Changing a minibinder against Protein GrpE 2

The target was Protein GrpE 2 from Actinomycetes.

Target sequence: MPTRPQEPDRAASDPVEPVPEGAGRPPRGDLPQPGPPARPEATNGEPGPDAAGPAPAEDEYTTAIQELEDRWRRTLADLDNLRKRHARELERERAVERSRTAAAFLPVLDNLELALTHAGADPGAIVEGIRAVRDQAVNVLELLGYPRHAETGVAFDPARHEVVGVVQDPDAPPGTVVEVLRPGYGDGERQLRPAAVTVTKRE

Starting binder sequence: GPSAAVKFRLRALAQTQAQYFASQGGDSPDDKEMKAIFKEILARIDEDDPEWMKKAIKKLLEKITLPGQKKQLENLDRMLDQ

The predicted pose of the binder on its target:
């Protein structure tokens, strides 16, 4: 039963950049930048240099400009509040997921402690204990959405493998994985790392 | 009784799964059933009852779809048949 694992496409705890207050200047960071101001031509509501005693139509025009500016400022404030709330929610979600991931490894650490406690009593069993705890950690990664790739005898797959060596093996088709020097975890866009493999030579 | 290796690995699997489902916060009927299975395994693993362990592994094989974990359970099932 797969629950959807977290996507590991970036650091789980990126800091939230503060949103500058009040100005129409674009903020830095992950948040979408505001588009150009929606208000009509910012300075086009002013009459020419004739500022003395505006006519009644100029008073209504000035009032309309002030109302649009007030709405613009409220909209900027609303956007700023939304960005701040979103940033806090994101930070909270990242912290929760980080804790869930760390907690998933606690049984692995517990069993390492147990294996170390018993290592002197049965040295012949230590290798099997280490292997079992390794397999347990692999299970955690698979539950989190990062299956292990360590099989030999399979065809090279660029979504899972990185070639670090080439050998001749006349008994295997070209492009067959013959040795896995370091296991890989995850697939494609959700890859943590590819398996480092040697493959058979193409001819 | 089953070998110490089988017992250790089944306990480790149950510990890992129980921790994972506890951290997910889900309360679906399927999540509750899985939590109950792993809790029962952890409570009974020290009874050294091979028939119960076989049934528990069978029940897990019906529910677990992740290939690596399924392969590990199949290996444990095979080891209990020996």
């Amino acid at each position: 039963m797969p629950t959807r694992p977290q996507e590991p496409d970036r650091a789980a705890s990126d800091p939230v950049e503060p949103v500058p207050e009040g100005a129409g200047r674009p903020p830095r960071g992950d948040l979408p930048q505001p588009g150009p101001p929606a208000r009509p031509e910012a300075t086009n509501g002013e009459p020419g240099p004739d500022a003395a005693g505006p006519a009644p139509a100029e008073d209504e025009y000035t009032t309309a400009i002030q109302e649009l500016e007030d709405r613009w400022r409220r909209t900027l404030a609303d956007l700023d509040n939304l960005r701040k709330r979103h940033a806090r929610e994101l930070e909270r979600e990242r912290a929760v997921e980080r804790s869930r991931t760390a907690a998933a490894f606690l049984p692995v650490l517990d069993n390492l402690e147990l294996a170390l406690t018993h290592a002197g009593a049965d040295p012949g069993a230590i290798v099997e204990g280490i292997r079992a705890v390794r397999d347990q950690a692999v299970n955690v990664l698979e539950l989190l959405g990062y299956p292990r790739h360590a099989e030999t005898g399979v065809a090279f797959d660029p979504a899972r493998h990185e070639v670090v060596g080439v050998v001749q093996d006349p008994d295997a088709p070209p492009g067959t994985v013959v040795e896995v020097l370091r296991p890989g975890y995850g697939d494609g866009e959700r890859q943590l790392r590819p398996a480092a493999v040697t493959v058979t030579k193409r001819e | 009784g089953p070998s110490a290796a089988v017992k250790f690995r089944l306990r480790a699997l149950a510990q890992t799964q129980a921790q994972y489902f506890a951290s997910q916060g889900g309360d679906s009927p399927d999540d509750k059933e899985m939590k109950a299975i792993f809790k029962e395994i952890l409570a009974r693993i020290d009874e050294d009852d091979p028939e119960w362990m076989k049934k528990a592994i069978k029940k897990l094989l019906e529910k677990i779809t992740l290939p690596g974990q399924k392969k590990q359970l199949e290996n444990l099932d095979r080891m209990l048949d020996q």

All structures and outcomes below are computed predictions, and none has been checked by experiment.

Round 1 made two changes in the binder's first helix, S23N and Q24Y. S23 lay against target R100 and hydrogen-bonded to it through its own backbone, while Q24 only grazed R100. The pair was predicted to bind better and became the incumbent, the best design so far. N23 added a hydrogen bond to the backbone of R100, and Y24 packed against target R100 and L144 while hydrogen-bonding to E97. Tyrosine offers both a broad ring and a polar tip, though this round could not separate the two changes.

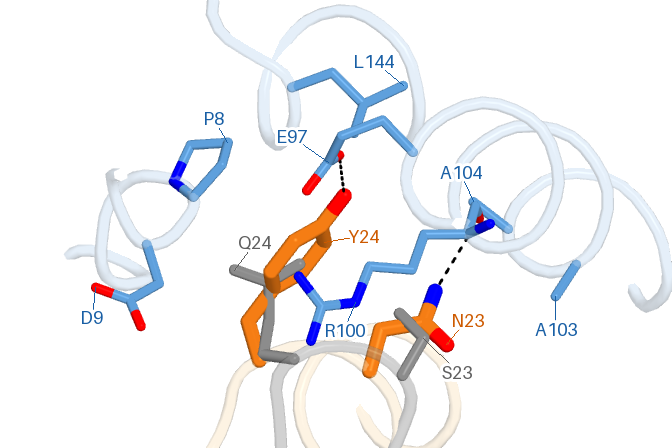
S23N and Q24Y near target E97, R100 and L144, with old side chains gray, new ones orange and target residues blue. Only one of the repeated predictions is pictured each time, with dashes for its possible hydrogen bonds; the text goes by what most predictions agree on, which may be fewer bonds.

Round 2 tried R9N and L13Y in the same helix. R9 formed salt bridges with target E128 and D135 and rested on A132; L13 hardly reached N139. The result was a poorer predicted binder. N9 retained only the A132 contact, and Y13 remained marginal. The lost charge pairing was the likelier cause, although L13Y may have contributed.

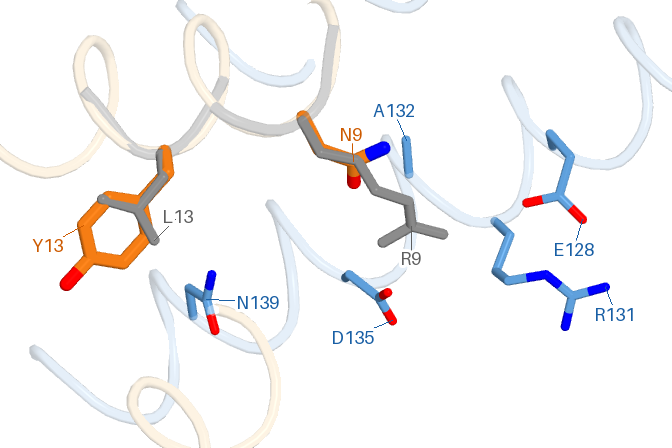
R9N and L13Y with target E128, A132, D135 and N139.

Round 3 replaced the salt-bridging arginine alone, with R9M. This was predicted to destabilize the complex. Methionine is long but uncharged, so it made no salt bridges, and it merely brushed target A132. Added packing between binder Y24 and target E97 apparently could not compensate.

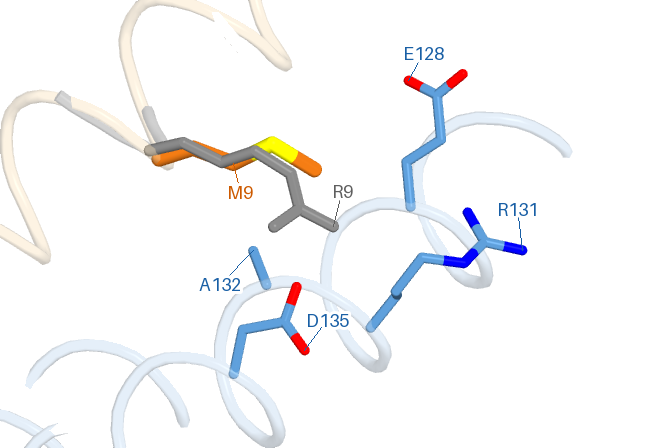
R9M beside target E128, A132 and D135.

Round 4 combined A12I and Q19M in the first helix. A12 sat against target Q136, with a backbone hydrogen bond to it, and Q19 lay on A103 and P107. The variant was predicted to bind far worse. Its pose shifted: I12 touched A132 and Q136 without the hydrogen bond, and M19 kept only P107. Hydrogen bonds from binder Q15 to target N111 and from N23 to the R100 backbone also disappeared. A branched side chain may have pried apart a close fit at position 12, but neither change was isolated.

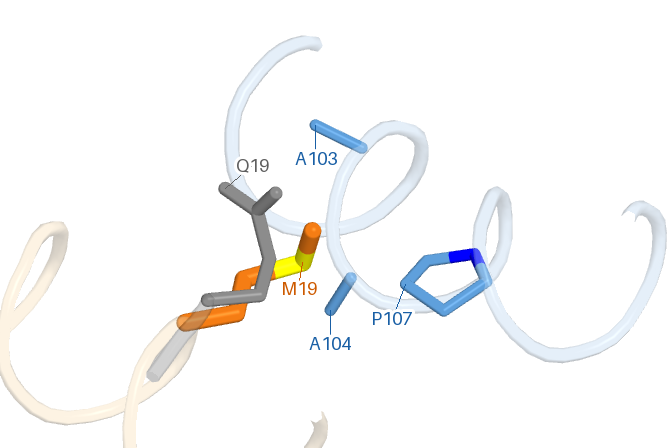
Q19M with target A103, A104 and P107.

Round 5 made L66I in a binder loop, where the leucine contacted target P5, E142 and L143. Predicted binding was about unchanged, and the incumbent stayed. I66 held E142 and L143 but not P5, and the backbones of binder G68 and Q69 lost their hydrogen bonds to E142. The contacts do not explain why these losses mattered so little.

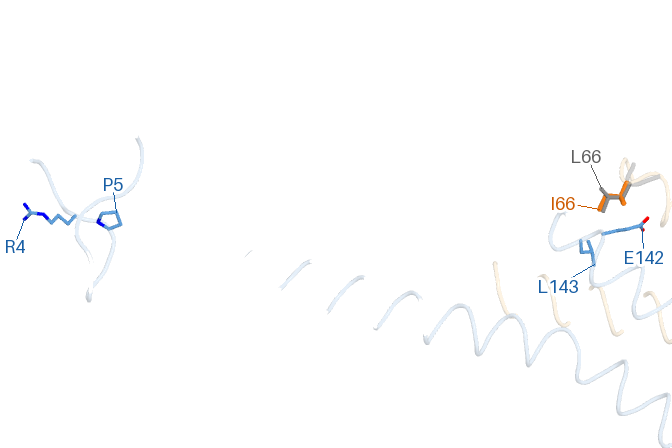
L66I among target R4, P5, E142 and L143.

Round 6 paired R9K with Q17E. R9 bridged target E128 and D135, and Q17, further along the helix, lay on L143. A poorer predicted binder resulted. E17 still touched L143, but K9 kept only A132, and the hydrogen bond to target N139 passed from binder Q72 to Q69. Positive charge alone thus did not preserve the salt bridges, perhaps because they need arginine's longer reach and forked head. The new charge at position 17 could also have carried a cost.

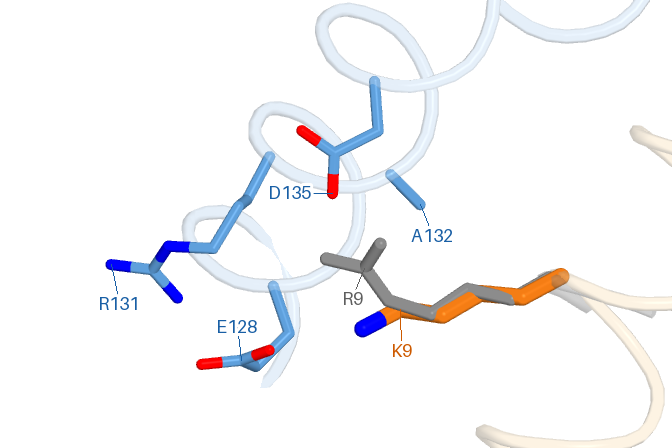
R9K with target E128, A132 and D135.

Round 7 tried N23V and E62L. N23 packed and hydrogen-bonded against target R100, while E62, in the third helix, had no lasting target contact. The prediction was essentially level with the incumbent, which was retained. L62 also stayed off the target. V23 lost the bond to the R100 backbone but kept the packing and the bond from its own backbone. Binder Q19 and Y24 gained hydrogen bonds to the backbones of target A103 and T101, and Y24 packed on E97, possibly offsetting the loss.

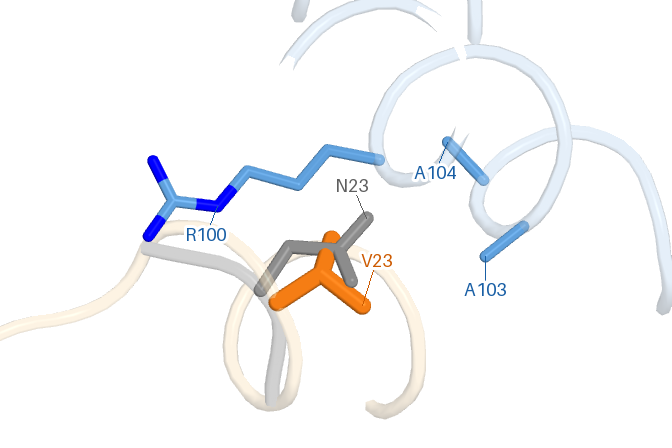
N23V beside target R100, A103 and A104.

Round 8 introduced Q69I in the fourth helix. Q69 lay against target N139, hydrogen-bonded to that residue's backbone, and used its own backbone to bond to E142. The change was predicted to stabilize the complex and was carried forward. I69 kept the E142 bond and packed against both N139 and L143. Nonpolar contact with the leucine probably outweighed the lost bond to N139, as well as one lost between binder Q72 and the backbone of target D135.

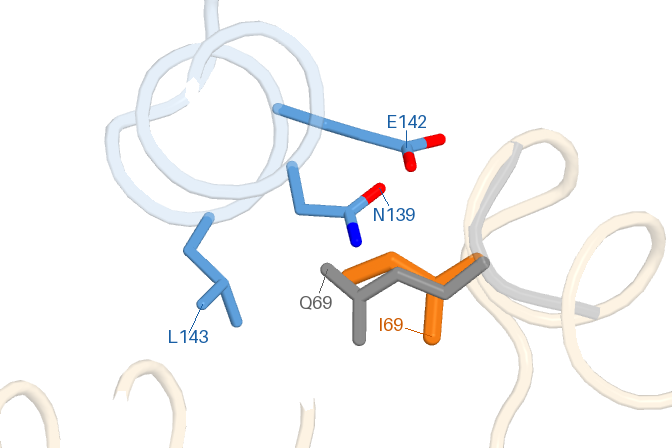
Q69I with target N139, E142 and L143.

Round 9 made Q72V, one helical turn away, where the glutamine hydrogen-bonded to target N139. This was a much poorer predicted binder. Valine is shorter and has no polar side-chain group, and it scarcely reached N139. Unlike I69, it seems to have surrendered a hydrogen bond without gaining any packing in return.

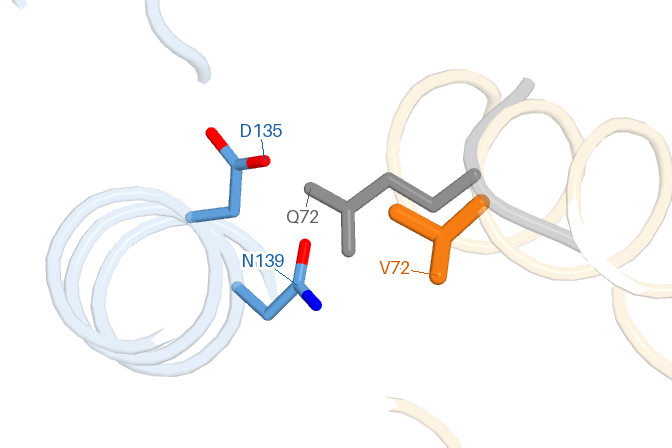
Q72V near target D135 and N139.

Round 10 tested N23K, replacing the asparagine nestled against target R100. The design was predicted to bind far worse and could not be placed reliably on the target. No new contacts could therefore be read, but a long, positive side chain beside an arginine might bring both crowding and repulsion.

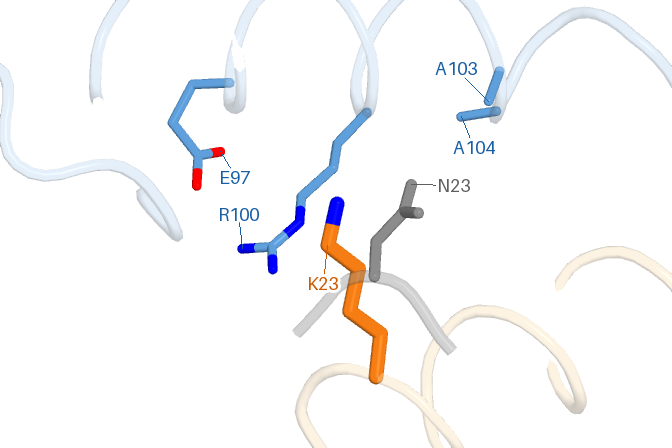
N23K with target E97, R100, A103 and A104.

Round 11 restored the original serine with N23S, removing the side chain that bonded to the backbone of target R100. Predicted binding stayed about the same, and the incumbent kept N23. S23 still packed on R100 and bonded to it through its own backbone. Asparagine's extra bond therefore seemed dispensable, which pointed to Q24Y as the main source of the gain in round 1.

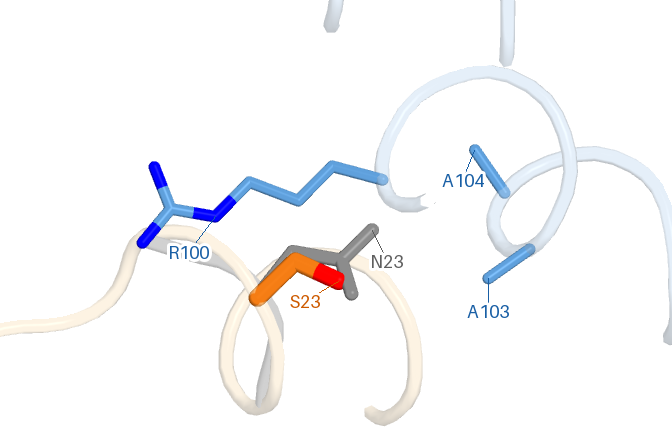
N23S beside target R100, A103 and A104.

Round 12 combined R9N and N23F, replacing the partners of target E128 and D135 at one end of the interface and R100 at the other. The pair was predicted to destabilize the complex greatly, and no dependable pose emerged. R9N had left a readable pose in round 2, so the bulky ring at position 23 plausibly added to the damage, though it was never tried alone.

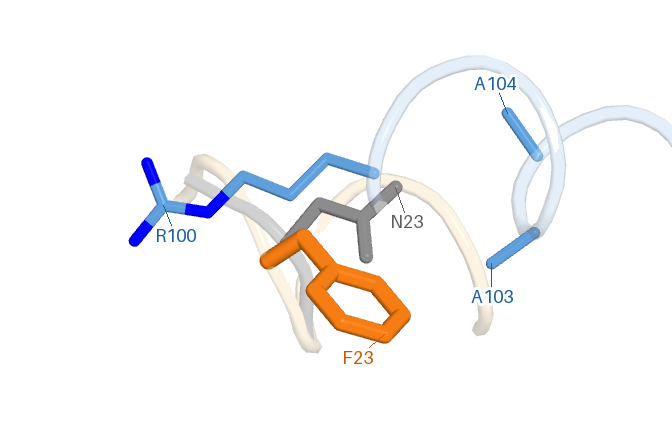
N23F with target R100, A103 and A104.

Round 13 made Q17Y, where the glutamine rested on target L143. The variant was a better predicted binder and became the incumbent. Y17 kept L143 and also reached P2, at the target's N-terminus, while binder M34 gained contact with target M1. The ring probably offered a wider nonpolar surface for the leucine and proline to share.

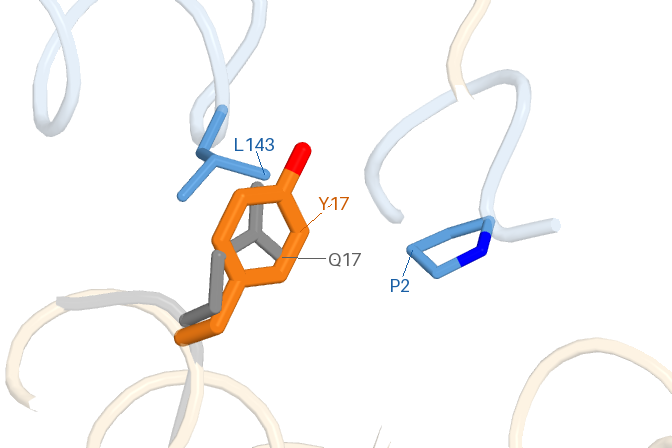
Q17Y with target P2 and L143.

Round 14 tried P67Y at the start of the fourth helix, where the proline only skimmed target E142. The design was predicted to bind much worse, and its placement became uncertain. So slight a contact does not explain the loss. Proline's rigidity may have shaped the turn that presents L66 and G68, or tyrosine may have been too large.

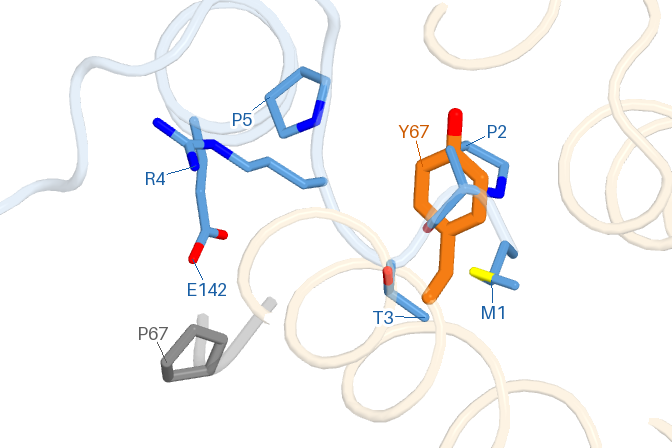
P67Y laid onto the earlier design's pose, with target M1 to P5 and E142.

Round 15 made R9Y, again replacing the arginine that paired with target E128 and D135. A far poorer predicted binder followed. Y9 made no stable target contact. Binder Q15 replaced T16 as the hydrogen-bond partner of target Q136, Q19 left P107, and M34 left M1. As with asparagine, methionine and lysine, the salt bridges were gone, and the ring appeared to disturb the wider interface too.

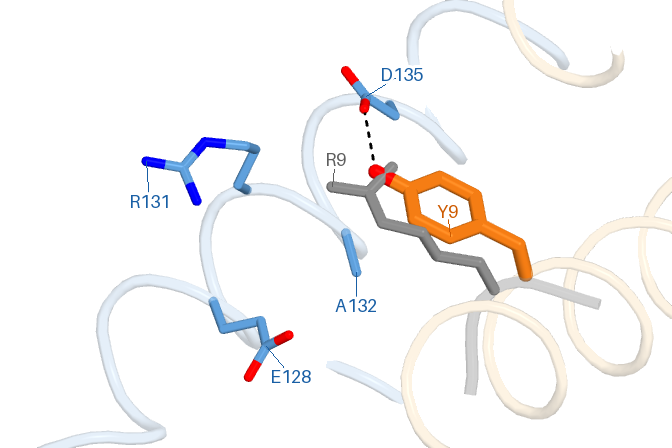
R9Y beside target E128, A132 and D135.

Round 16 tested Q19L, where the glutamine lay across target A103 and P107. It was predicted to bind worse. L19 kept P107 but traded A103 for A104, while binder N23 lost its bond to the R100 backbone and M34 lost target M1. Methionine had also let go of A103 in round 4, suggesting that glutamine fitted this patch better despite its nonpolar surroundings.

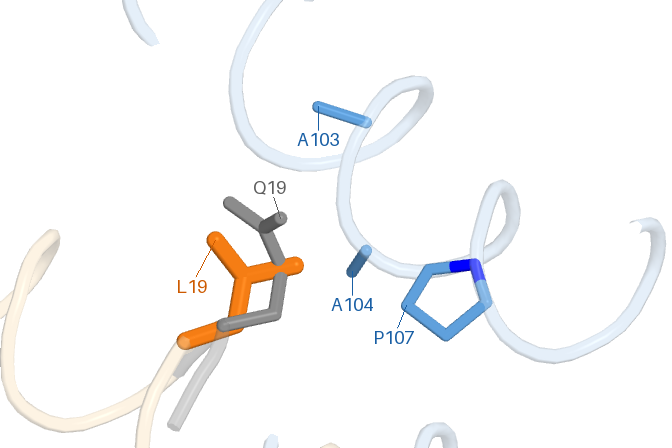
Q19L with target A103, A104 and P107.

Round 17 paired F8S with K63W. F8, early in the first helix, packed against target N111, A132 and V133; K63, in the third, lightly touched M1, P2 and T3. Together they were predicted to destabilize the complex severely. S8 had no persistent contact, W63 only grazed T3, and binder M34 lost target M1. Removing the well-packed ring was the likelier cause, but the tryptophan could not be excluded.

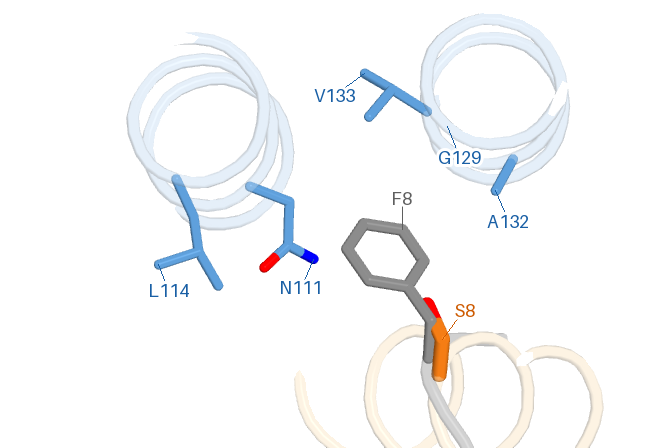
F8S with target N111, L114, A132 and V133.

The best design overall came from round 13 and carried Q17Y, S23N, Q24Y and Q69I. It was predicted to bind far better than the starting design, with a confidently modelled interface.

Final binder sequence: GPSAAVKFRLRALAQTYAQYFANYGGDSPDDKEMKAIFKEILARIDEDDPEWMKKAIKKLLEKITLPGIKKQLENLDRMLDQ

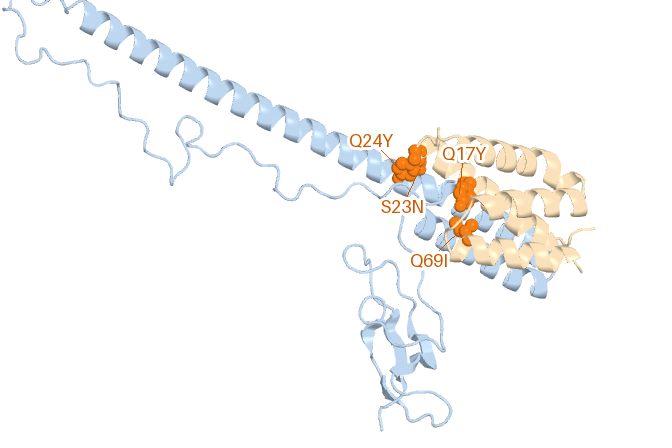
The whole final complex, with the target pale blue, the binder pale orange and side chains that differ from the start as orange spheres.

The predictions favored a binder whose first helix lay along the target's helices, supported by the loop and helix at positions 66 to 72. Arginine at binder position 9 suited target E128 and D135, and glutamine at 72 suited N139. Phenylalanine at 8, against N111, A132 and V133, and a small residue at 12, against Q136, also appeared important, though both were changed only in pairs. Binder Q15 and T16 supplied hydrogen bonds to target N111 and Q136, and Y20 rested on L143; these were never varied.

The predicted gains came with added packing around target L143 and L144: tyrosine at binder position 17, isoleucine at 69, and tyrosine at 24, which also reached E97 and R100. Position 23 accepted compact serine, asparagine or valine, and position 66 accepted leucine or isoleucine. The predictions argued against long or bulky side chains at 23, tyrosine in place of P67, and every tested replacement of R9. They also disfavored nonpolar substitutes for Q19 and Q72, so added hydrophobicity appeared to help only where it extended the existing packing.